Interviewer: A target arginine sits in a loop where both chains of this antibody meet it. The target is a pentapeptide repeat-containing protein from Gammaproteobacteria: MSLRFPDDPLYQLIRDEKIKEFNQQRESVDSIDFHECDFRGLDLRGLNADGINFDGCYFRATDLRGIDFSKASLDGASLASAQISGCFFPKNINALEVYVSVEKGIRMRGR

The starting heavy and light chains, each numbered sequentially, are: VH: EVQLVQSGAEVKKPGASVKVSCKASGYTKTYSLMYWVRQAPGQGLEWIGEIAPKRGIKNFNEKFKSRATLTVDTSTSTAYLELSSLRSEDTAVYYCARYAPDTYWGQGTLVTVSS VL: DIQMTQSPSSLSASVGDRVTITCKASQNVYSLLAWFQQKPGKAPKGLIYSASSLESGVPSRFSGSGSGTDFTLTISSLQPEDFATYYCQQGEYRTWTFGQGTKVEIK

Structure prediction before any mutation:
Amino acid sequence: MSLRFPDDPLYQLIRDEKIKEFNQQRESVDSIDFHECDFRGLDLRGLNADGINFDGCYFRATDLRGIDFSKASLDGASLASAQISGCFFPKNINALEVYVSVEKGIRMRGR
Amino acid sequence: EVQLVQSGAEVKKPGASVKVSCKASGYTKTYSLMYWVRQAPGQGLEWIGEIAPKRGIKNFNEKFKSRATLTVDTSTSTAYLELSSLRSEDTAVYYCARYAPDTYWGQGTLVTVSS
Amino acid sequence: DIQMTQSPSSLSASVGDRVTITCKASQNVYSLLAWFQQKPGKAPKGLIYSASSLESGVPSRFSGSGSGTDFTLTISSLQPEDFATYYCQQGEYRTWTFGQGTKVEIK
């Protein structure tokens, strides 16, 4: 698994923490695939995560508070030291997987 | 061009504290993880910890957790490492670094702890 | 903590030689492996991120490969400015760790 920093304009909006603009511009795109992207240390609060593929993403020390990931995918993502209070996670990811990932940086397994 | 400029060398006695500053300039994008590394004379690199500048989210190597404090002053774009209860083994060059995915390193700050 | 073991600890080579340095992780670090160069008296300089991606401005004679636990840094044609100590670093787990370093000396 190699971390990606794609030139994709939507990804770059998130890298610049322009979350409101990302939420607006994503409405014109049918699908968003950010698999294995690096988001470490960013403030992503307010992100519309619906339908986004975040499989294998690196969310180390990321502020994710309040994000609804229930309609996203997060298989193999890492949440090391992330702030996750108020998140919803996809049903296929057990809560213990989330906890262990935050505490140890172990990648989450989906079923 | 992003540059990280650190404060000058320090000489401290055992039991004292040191506070090293790292000022960032030339920012063109938000790269939000700053980390600290030290290098004892003749030795390799040792990770101390990290801070996400905007939110102050912190993570430490357990070896340093009880003695290290990481802070950021966003108004001056300056990160700080404070290390307390200094011992002679803490003599090292202390580096700040920023990941983005290119890495940017400060020039290093020599801290000498001697009685 | 994840131990990162580099081989060799030091080597001597001539200008133009192909140099290979290895880094072994004690556990799977996937591809979250970086390589750094450090010259005497200077701060480290990033070369490779994510096992094989060159940082901006790094000469193309540097390349990285591997995944999981076994990684390699290669300098295809050693130049006089390449004498330095090289470090690998894993970024997968909560505590980041570095290899012990490999010193490259130019004959």
């Amino acid at each position: 698994m190699s971390l990606r920093f794609p030139d994709d304009p939507l990804y770059q909006l998130i890298r610049d923490e322009k979350i409101k603009e990302f939420n607006q511009q994503r409405e014109s795109v049918d699908s968003i695939d950010f698999h294995e992207c690096d988001f470490r240390g960013l403030d992503l609060r307010g992100l519309n995560a619906d339908g986004i593929n975040f499989d294998g993403c690196y969310f180390r020390a990321t502020d994710l508070r309040g994000i609804d990931f229930s309609k996203a995918s997060l298989d193999g993502a890492s949440l090391a030291s992330a702030q996750i209070s108020g998140c919803f996670f996809p049903k296929n990811i057990n809560a213990l997987e989330v906890y262990v990932s935050v505490e140890k940086g172990i990648r989450m397994r989906g079923r | 061009e992003v540059q990280l400029v650190q404060s000058g060398a320090e000489v401290k006695k055992p039991g004292a504290s040191v506070k090293v500053s790292c000022k960032a300039s030339g920012y063109t994008k938000t790269y939000s993880l700053m980390y600290w590394v030290r290098q004892a004379p003749g030795q390799g690199l040792e990770w101390i910890g990290e801070i996400a500048p905007k939110r102050g989210i912190k993570n430490f190597n357990e070896k340093f957790k009880s003695r290290a404090t990481l802070t950021v002053d966003t108004s001056t774009s300056t990160a700080y490492l404070e290390l307390s209860s200094l011992r002679s083994e803490d003599t090292a060059v202390y580096y700040c670094a920023r990941y983005a995915p290119d890495t940017y390193w400060g020039q290093g700050t020599l801290v000498t702890v001697s009685s | 903590d994840i131990q990162m073991t580099q081989s060799p600890s030091s080597l001597s080579a001539s200008v133009g030689d192909r140099v290979t340095i290895t880094c072994k992780a004690s556990q799977n670090v996937y591809s979250l492996l970086a390589w750094f160069q450090q010259k005497p008296g200077k701060a480290p300089k990033g070369l490779i991120y994510s096992a094989s991606s060159l940082e901006s401005g790094v000469p193309s004679r540097f390349s990285g490969s591997g995944s999981g636990t076994d990684f390699t840094l290669t300098i295809s044609s050693l130049q006089p400015e390449d004498f330095a100590t090289y470090y690998c670093q894993q970024g997968e787990y909560r505590t980041w760790t570095f290899g012990q370093g490999t010193k490259v000396e130019i004959k």

What holds that arginine?

Designer: Target R60 forms a salt bridge with heavy E50, rests against light W96 and hydrogen-bonds to the light backbone. All structures and binding effects here are computed from a model of the interface, not measured.

Interviewer: Take heavy E to W at position 50 and K to H at 54. E50 pairs with target R60, and K54 with target E17. Stronger binder or weaker?

Designer: Far weaker, in the prediction. No reliable pose emerges. Losing both charge pairs probably hurts, though their shares can't be separated.

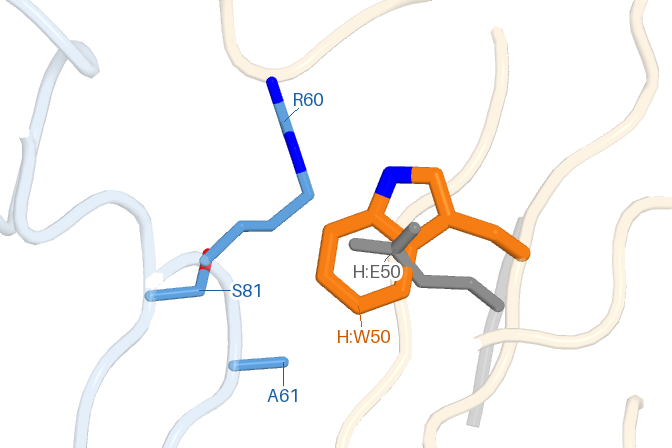
Heavy E50W near target R60, A61 and S81, with the old side chain gray, the new orange and the target blue. These views use one predicted model apiece and draw its polar contacts as dashes; only those that persist from model to model count as bonds in the text.

Interviewer: Heavy R55 pairs with target D63 but lies near positive R45 and R65. Light G91's backbone bonds to target Y58. Are R to P at 55 and G to N at 91 an upgrade?

Designer: A predicted sideways move. P55 touches D63, and N91 keeps the backbone bond. Losing attraction and repulsion together may even out.

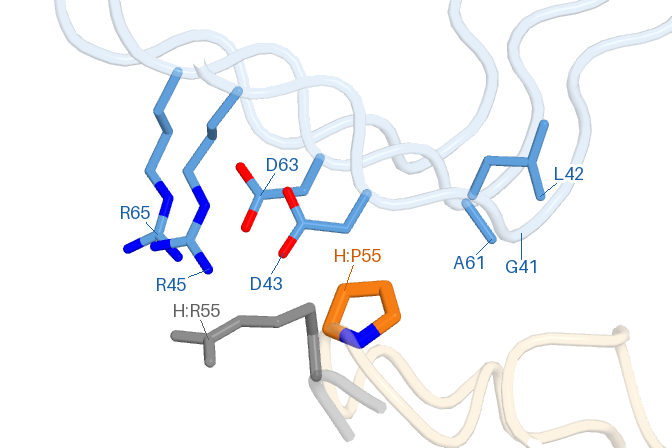
Heavy R55P near target D43, R45, D63 and R65.

Interviewer: Describe binding with heavy E to Y at 50, the R60 partner, and light S to G at 31, which hydrogen-bonds to target M1.

Designer: It is modelled as weaker. Y50 touches R60 and bonds to target S81, while G31 keeps a backbone bond to M1. The missing salt bridge is my main suspect.

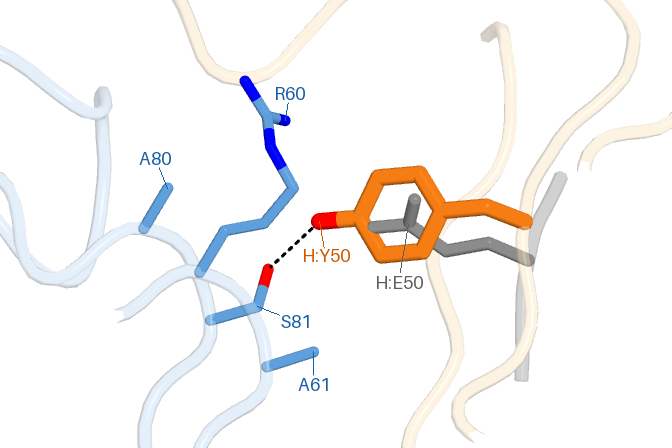
Heavy E50Y near target R60 and S81.

Interviewer: Light L32 lies against target L3 and Y58, and light G91 bonds to Y58. Do L to N at 32 and G to E at 91 make a poorer binder?

Designer: No, a better one, by prediction. N32 only grazes the target, but E91 keeps the backbone bond and adds a salt bridge to target R40. That charge pair is the likely gain. Both mutations enter the best design so far.

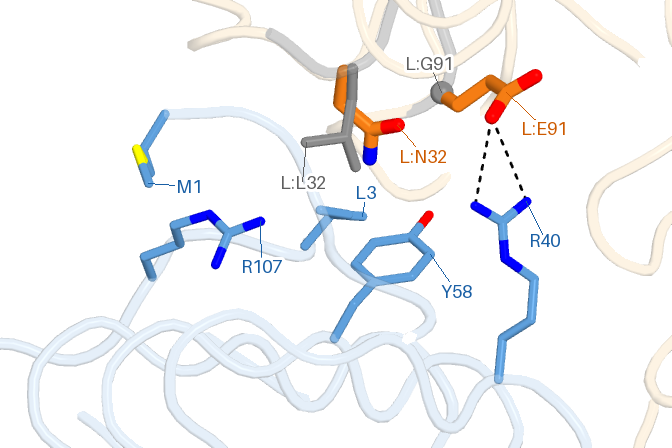
Light L32N and G91E near target L3, R40 and Y58.

Interviewer: Next are heavy Y to V at 31 and T to V at 103, neither a steady contact, and light W to I at 96, against R60. Would the grip loosen?

Designer: The predicted grip holds about level. Neither valine makes steady contact, and I96 still meets R60, so the large ring seems dispensable.

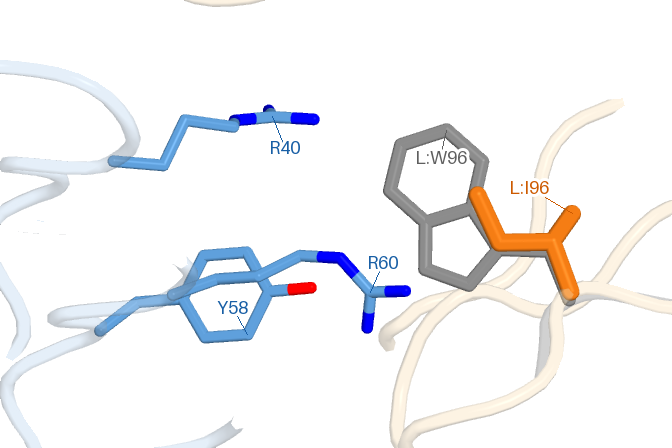
Light W96I near target R40, Y58 and R60.

Interviewer: Does it weaken binding to change heavy T to R at 30, which has no steady contact, and light W to Y at 96, beside R60?

Designer: Computed binding looks unaffected. R30 finds no partner. Y96 hydrogen-bonds to target R40 and R60, but added bonds may merely replace bonds to water.

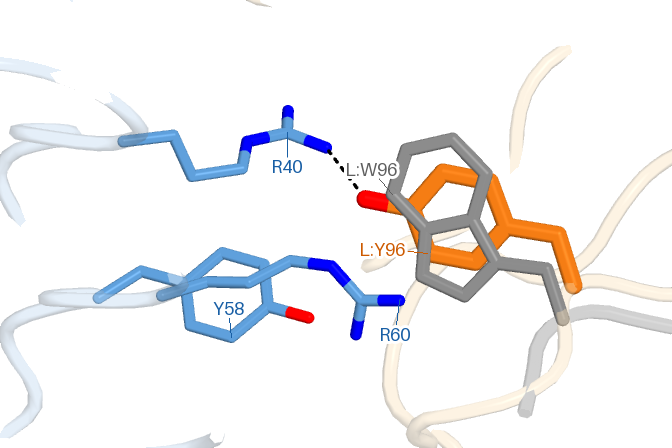
Light W96Y near target R40 and R60.

Interviewer: Heavy I57 covers target A61, D63 and Q83, and light Y49 meets target F5. With I to D at 57 and Y to D at 49, stronger or weaker?

Designer: Much weaker, as modelled. D57 holds only Q83, and D49 loses F5. Small charged groups probably replace that nonpolar surface poorly, and target D63 may repel D57.

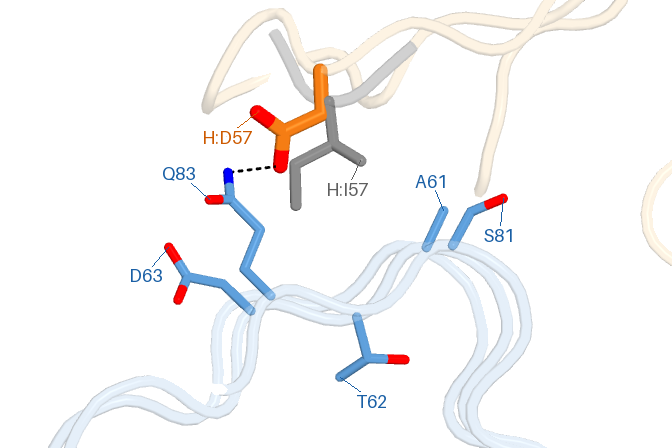
Heavy I57D near target A61, D63 and Q83.

Interviewer: Heavy S32 touches target G41, and light W96 touches R60. Are S to Y at 32 and W to L at 96 an upgrade?

Designer: They are predicted to make little difference. Y32 brushes target R15 and L96 keeps R60, again suggesting that position 96 accepts various hydrophobic shapes.

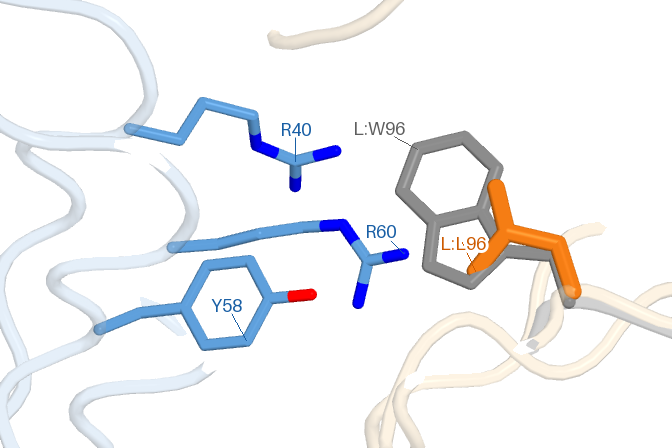
Light W96L near target R40, Y58 and R60.

Interviewer: Describe heavy A to D at 52, against target G41, with heavy I to P at 57, over A61, D63 and Q83.

Designer: Expected binding is weaker. D52 leaves G41 and scarcely reaches A61 and Q83, while P57 keeps only Q83. Heavy L33 also loses target R40, so the loops' close fit is probably disturbed.

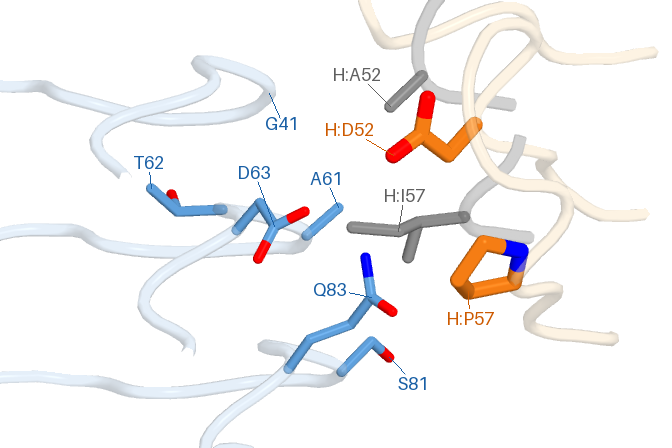
Heavy I57P and A52D near target G41, A61, D63 and Q83.

Interviewer: In the light chain, take Y to L at 30, N to G at 32 and R to N at 94. Y30 meets target R107, N32 grazes the surface, and R94 bonds to R60, S81 and K104 and pairs with E103. A poorer binder?

Designer: Yes, predicted poorer. L30 keeps R107, G32 loses touch, and N94 hydrogen-bonds widely but lacks the salt bridge. The contacts don't single out a cause.

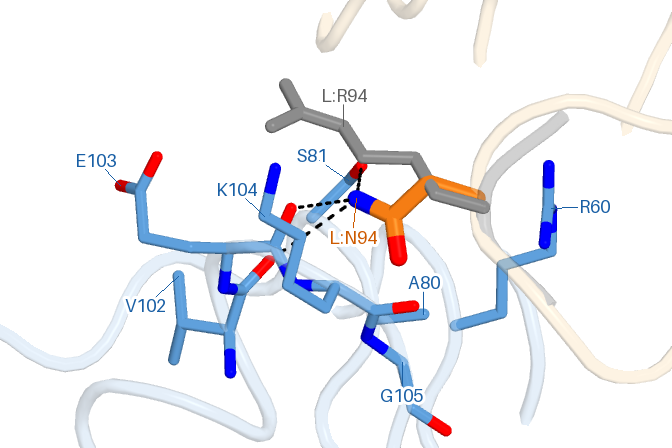
Light R94N near target R60, S81, E103 and K104.

Interviewer: Try heavy S to Y at 32, beside G41, with light E to W at 92 and R to L at 94, which pair with target R107 and E103. Would it lose grip?

Designer: Yes, the modelled grip loosens greatly. Y32 meets target R15, W92 lies along Y58, S78 and R107, and L94 retains just its backbone bond to R60. The new packing apparently can't repay the lost polar contacts.

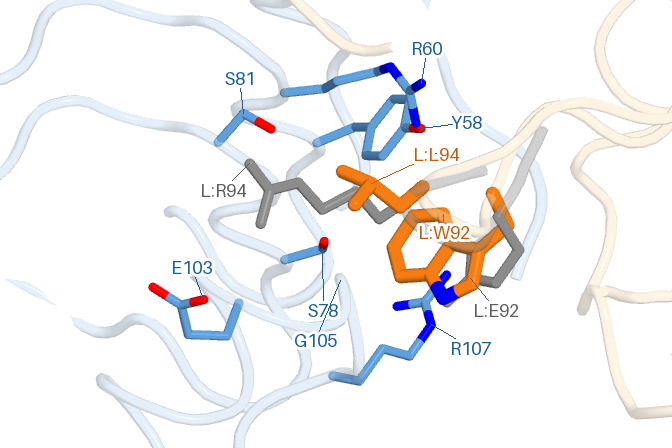
Light R94L and E92W near target Y58, R60, E103 and R107.

Interviewer: Heavy K29 skims target Q12 and D16, and light Y49 meets F5. Do K to Y at 29 and Y to L at 49 weaken binding?

Designer: They do in the prediction. Neither new residue makes steady contact. Leucine, like aspartate, misses F5, suggesting that the aromatic ring's reach matters.

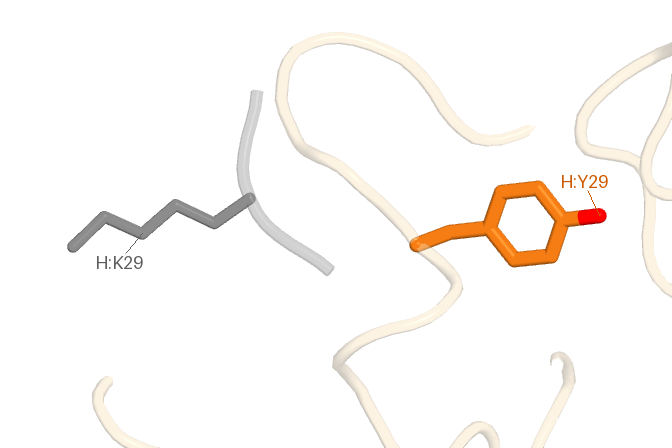
Heavy K29Y, with the old binder overlaid on the new pose and no target residue near enough to draw.

Interviewer: Heavy L33 rests on target R40 and G41, while light S52 has no steady contact. With L to I at 33 and S to I at 52, stronger or weaker?

Designer: Computed to be weaker. I33 keeps both neighbours and I52 grazes target S2. Heavy R55 loses its salt bridge to D63, but the contacts offer no clear explanation.

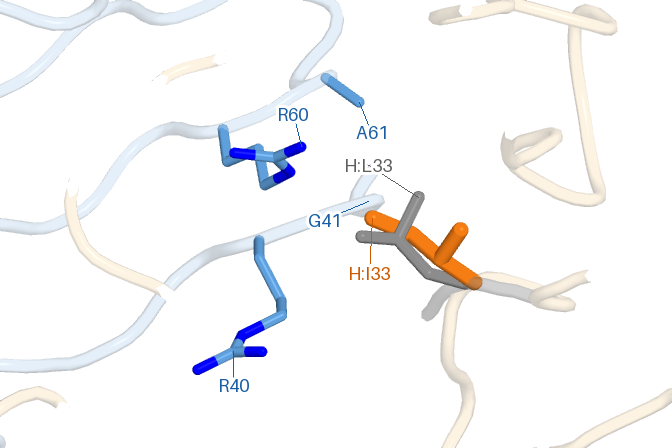
Heavy L33I near target R40 and G41.

Interviewer: Consider heavy P to M at 101, against F5, with light E to R at 91 and E to Y at 92, the partners of R40 and R107. An upgrade?

Designer: A large predicted downgrade. M101 keeps F5 and Y92 lies against target I106 and R107, but R91 loses contact. Both salt bridges vanish, and R40 probably repels the new arginine.

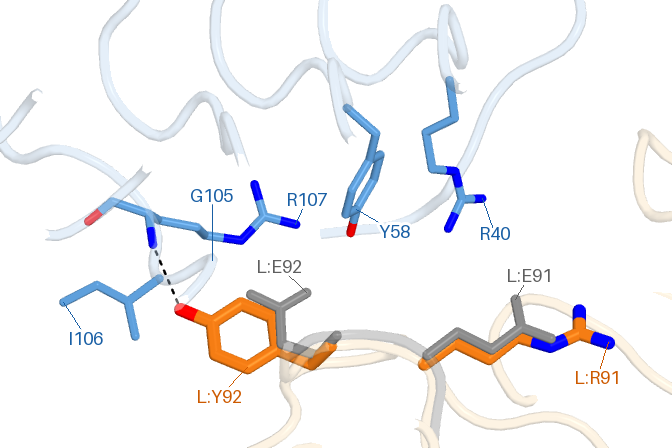
Light E92Y and E91R near target R40, I106 and R107.

Interviewer: Describe heavy Y to V at 31, which has no steady contact, with heavy R to S at 55, which touches target D43 and pairs with D63 near R45 and R65.

Designer: It is predicted to bind more tightly, and becomes the best design so far. V31 stays clear and S55 touches D63. Relief from repulsion may help. Proline also removed that charge without a gain, but may suit the loop less well, and neither was tried alone.

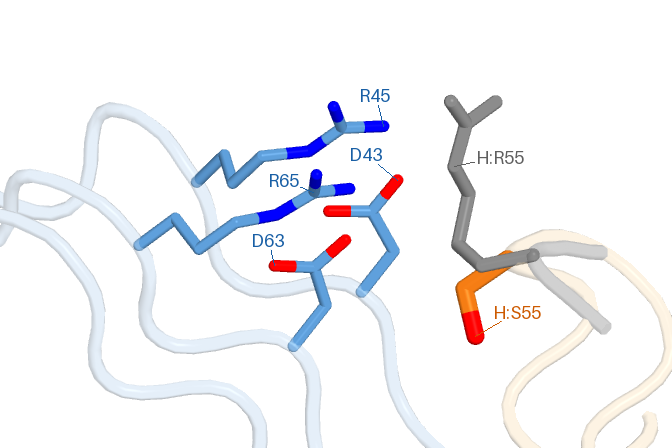
Heavy R55S near target D43, R45, D63 and R65.

Interviewer: Light E91 pairs with R40 and bonds to Y58. Light R94 now holds only a backbone bond to R60. Do E to D at 91 and R to V at 94 give a poorer binder?

Designer: Yes, poorer as modelled. D91 keeps those contacts and adds a backbone bond to R60, while V94 keeps its bond and meets target K104. However, heavy I57 loses D63 and heavy N59 loses S81, which may be the cost.

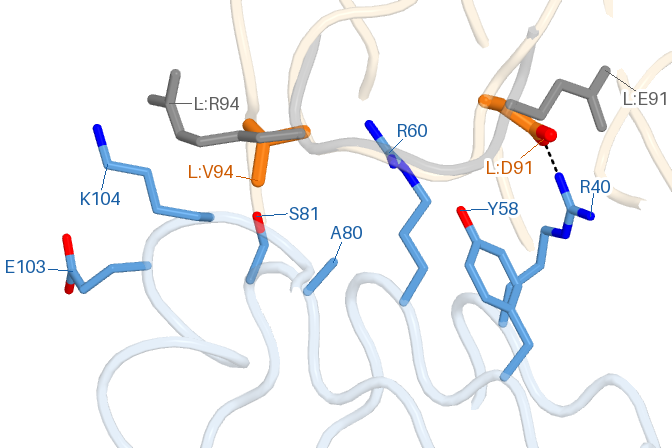
Light R94V and E91D near target R40, R60 and K104.

Interviewer: Take light E to D at 91 and R to V at 94 again, from the same starting contacts, adding light W to I at 96, against R60. Would the grip loosen?

Designer: No, the predicted grip tightens, and all three are kept. D91 still pairs with R40, and I96 meets R60. V94 settles against target A80 and K104, with a backbone bond to K104. Heavy L33 gains R60 and A61, and heavy Y35 bonds to R40. Only I96 distinguishes this from the previous trial, yet it brought no gain in an earlier combination. Perhaps its smaller size lets these particular neighbours seat better.

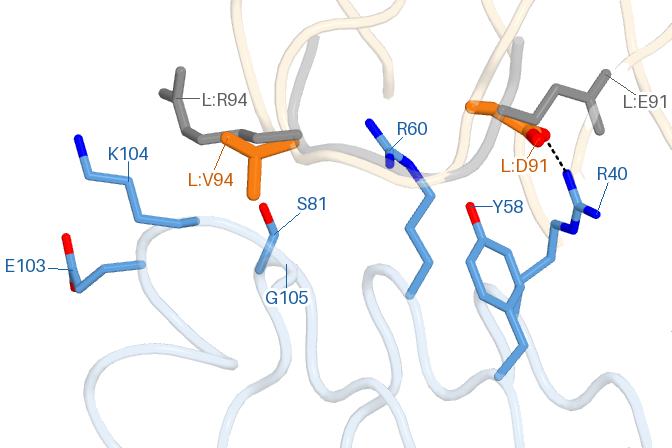
Light R94V and E91D near target R40, Y58, R60 and K104.

Interviewer: Which design is best overall?

Designer: That one, predicted to bind far better than the start, with a confidently modelled interface. It carries heavy V31 and S55 and light N32, D91, V94 and I96: VH: EVQLVQSGAEVKKPGASVKVSCKASGYTKTVSLMYWVRQAPGQGLEWIGEIAPKSGIKNFNEKFKSRATLTVDTSTSTAYLELSSLRSEDTAVYYCARYAPDTYWGQGTLVTVSS VL: DIQMTQSPSSLSASVGDRVTITCKASQNVYSNLAWFQQKPGKAPKGLIYSASSLESGVPSRFSGSGSGTDFTLTISSLQPEDFATYYCQQDEYVTITFGQGTKVEIK

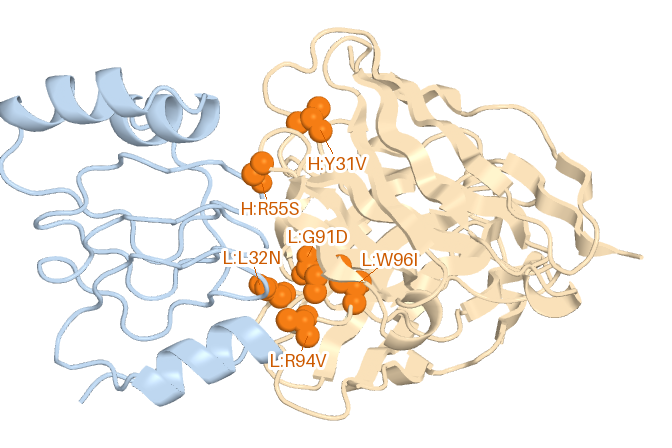
The final complex, with the target pale blue, the binder pale orange and changed side chains as orange spheres.

Interviewer: What does this target want from a binder?

Designer: The predictions favor acids facing its arginines: heavy 50 for R60, light 91 for R40 and light 92 for R107. Heavy K54 supplies a positive partner for target E17, and the light backbone from 91 to 94 hydrogen-bonds to Y58, R60 and K104.

Around these, they favor close packing: heavy L33 and A52 at G41, heavy I57 over A61 and Q83, and light Y49 with heavy Y99 and P101 at F5. Small, neutral serine suits heavy 55. Light V94 and I96 are favored together, alongside D91.

Most mutations came in groups, so individual credit is uncertain. Still, the predictions argue against trading those acids for aromatics, placing positive charge opposite R40, or putting aspartate into the nonpolar contacts.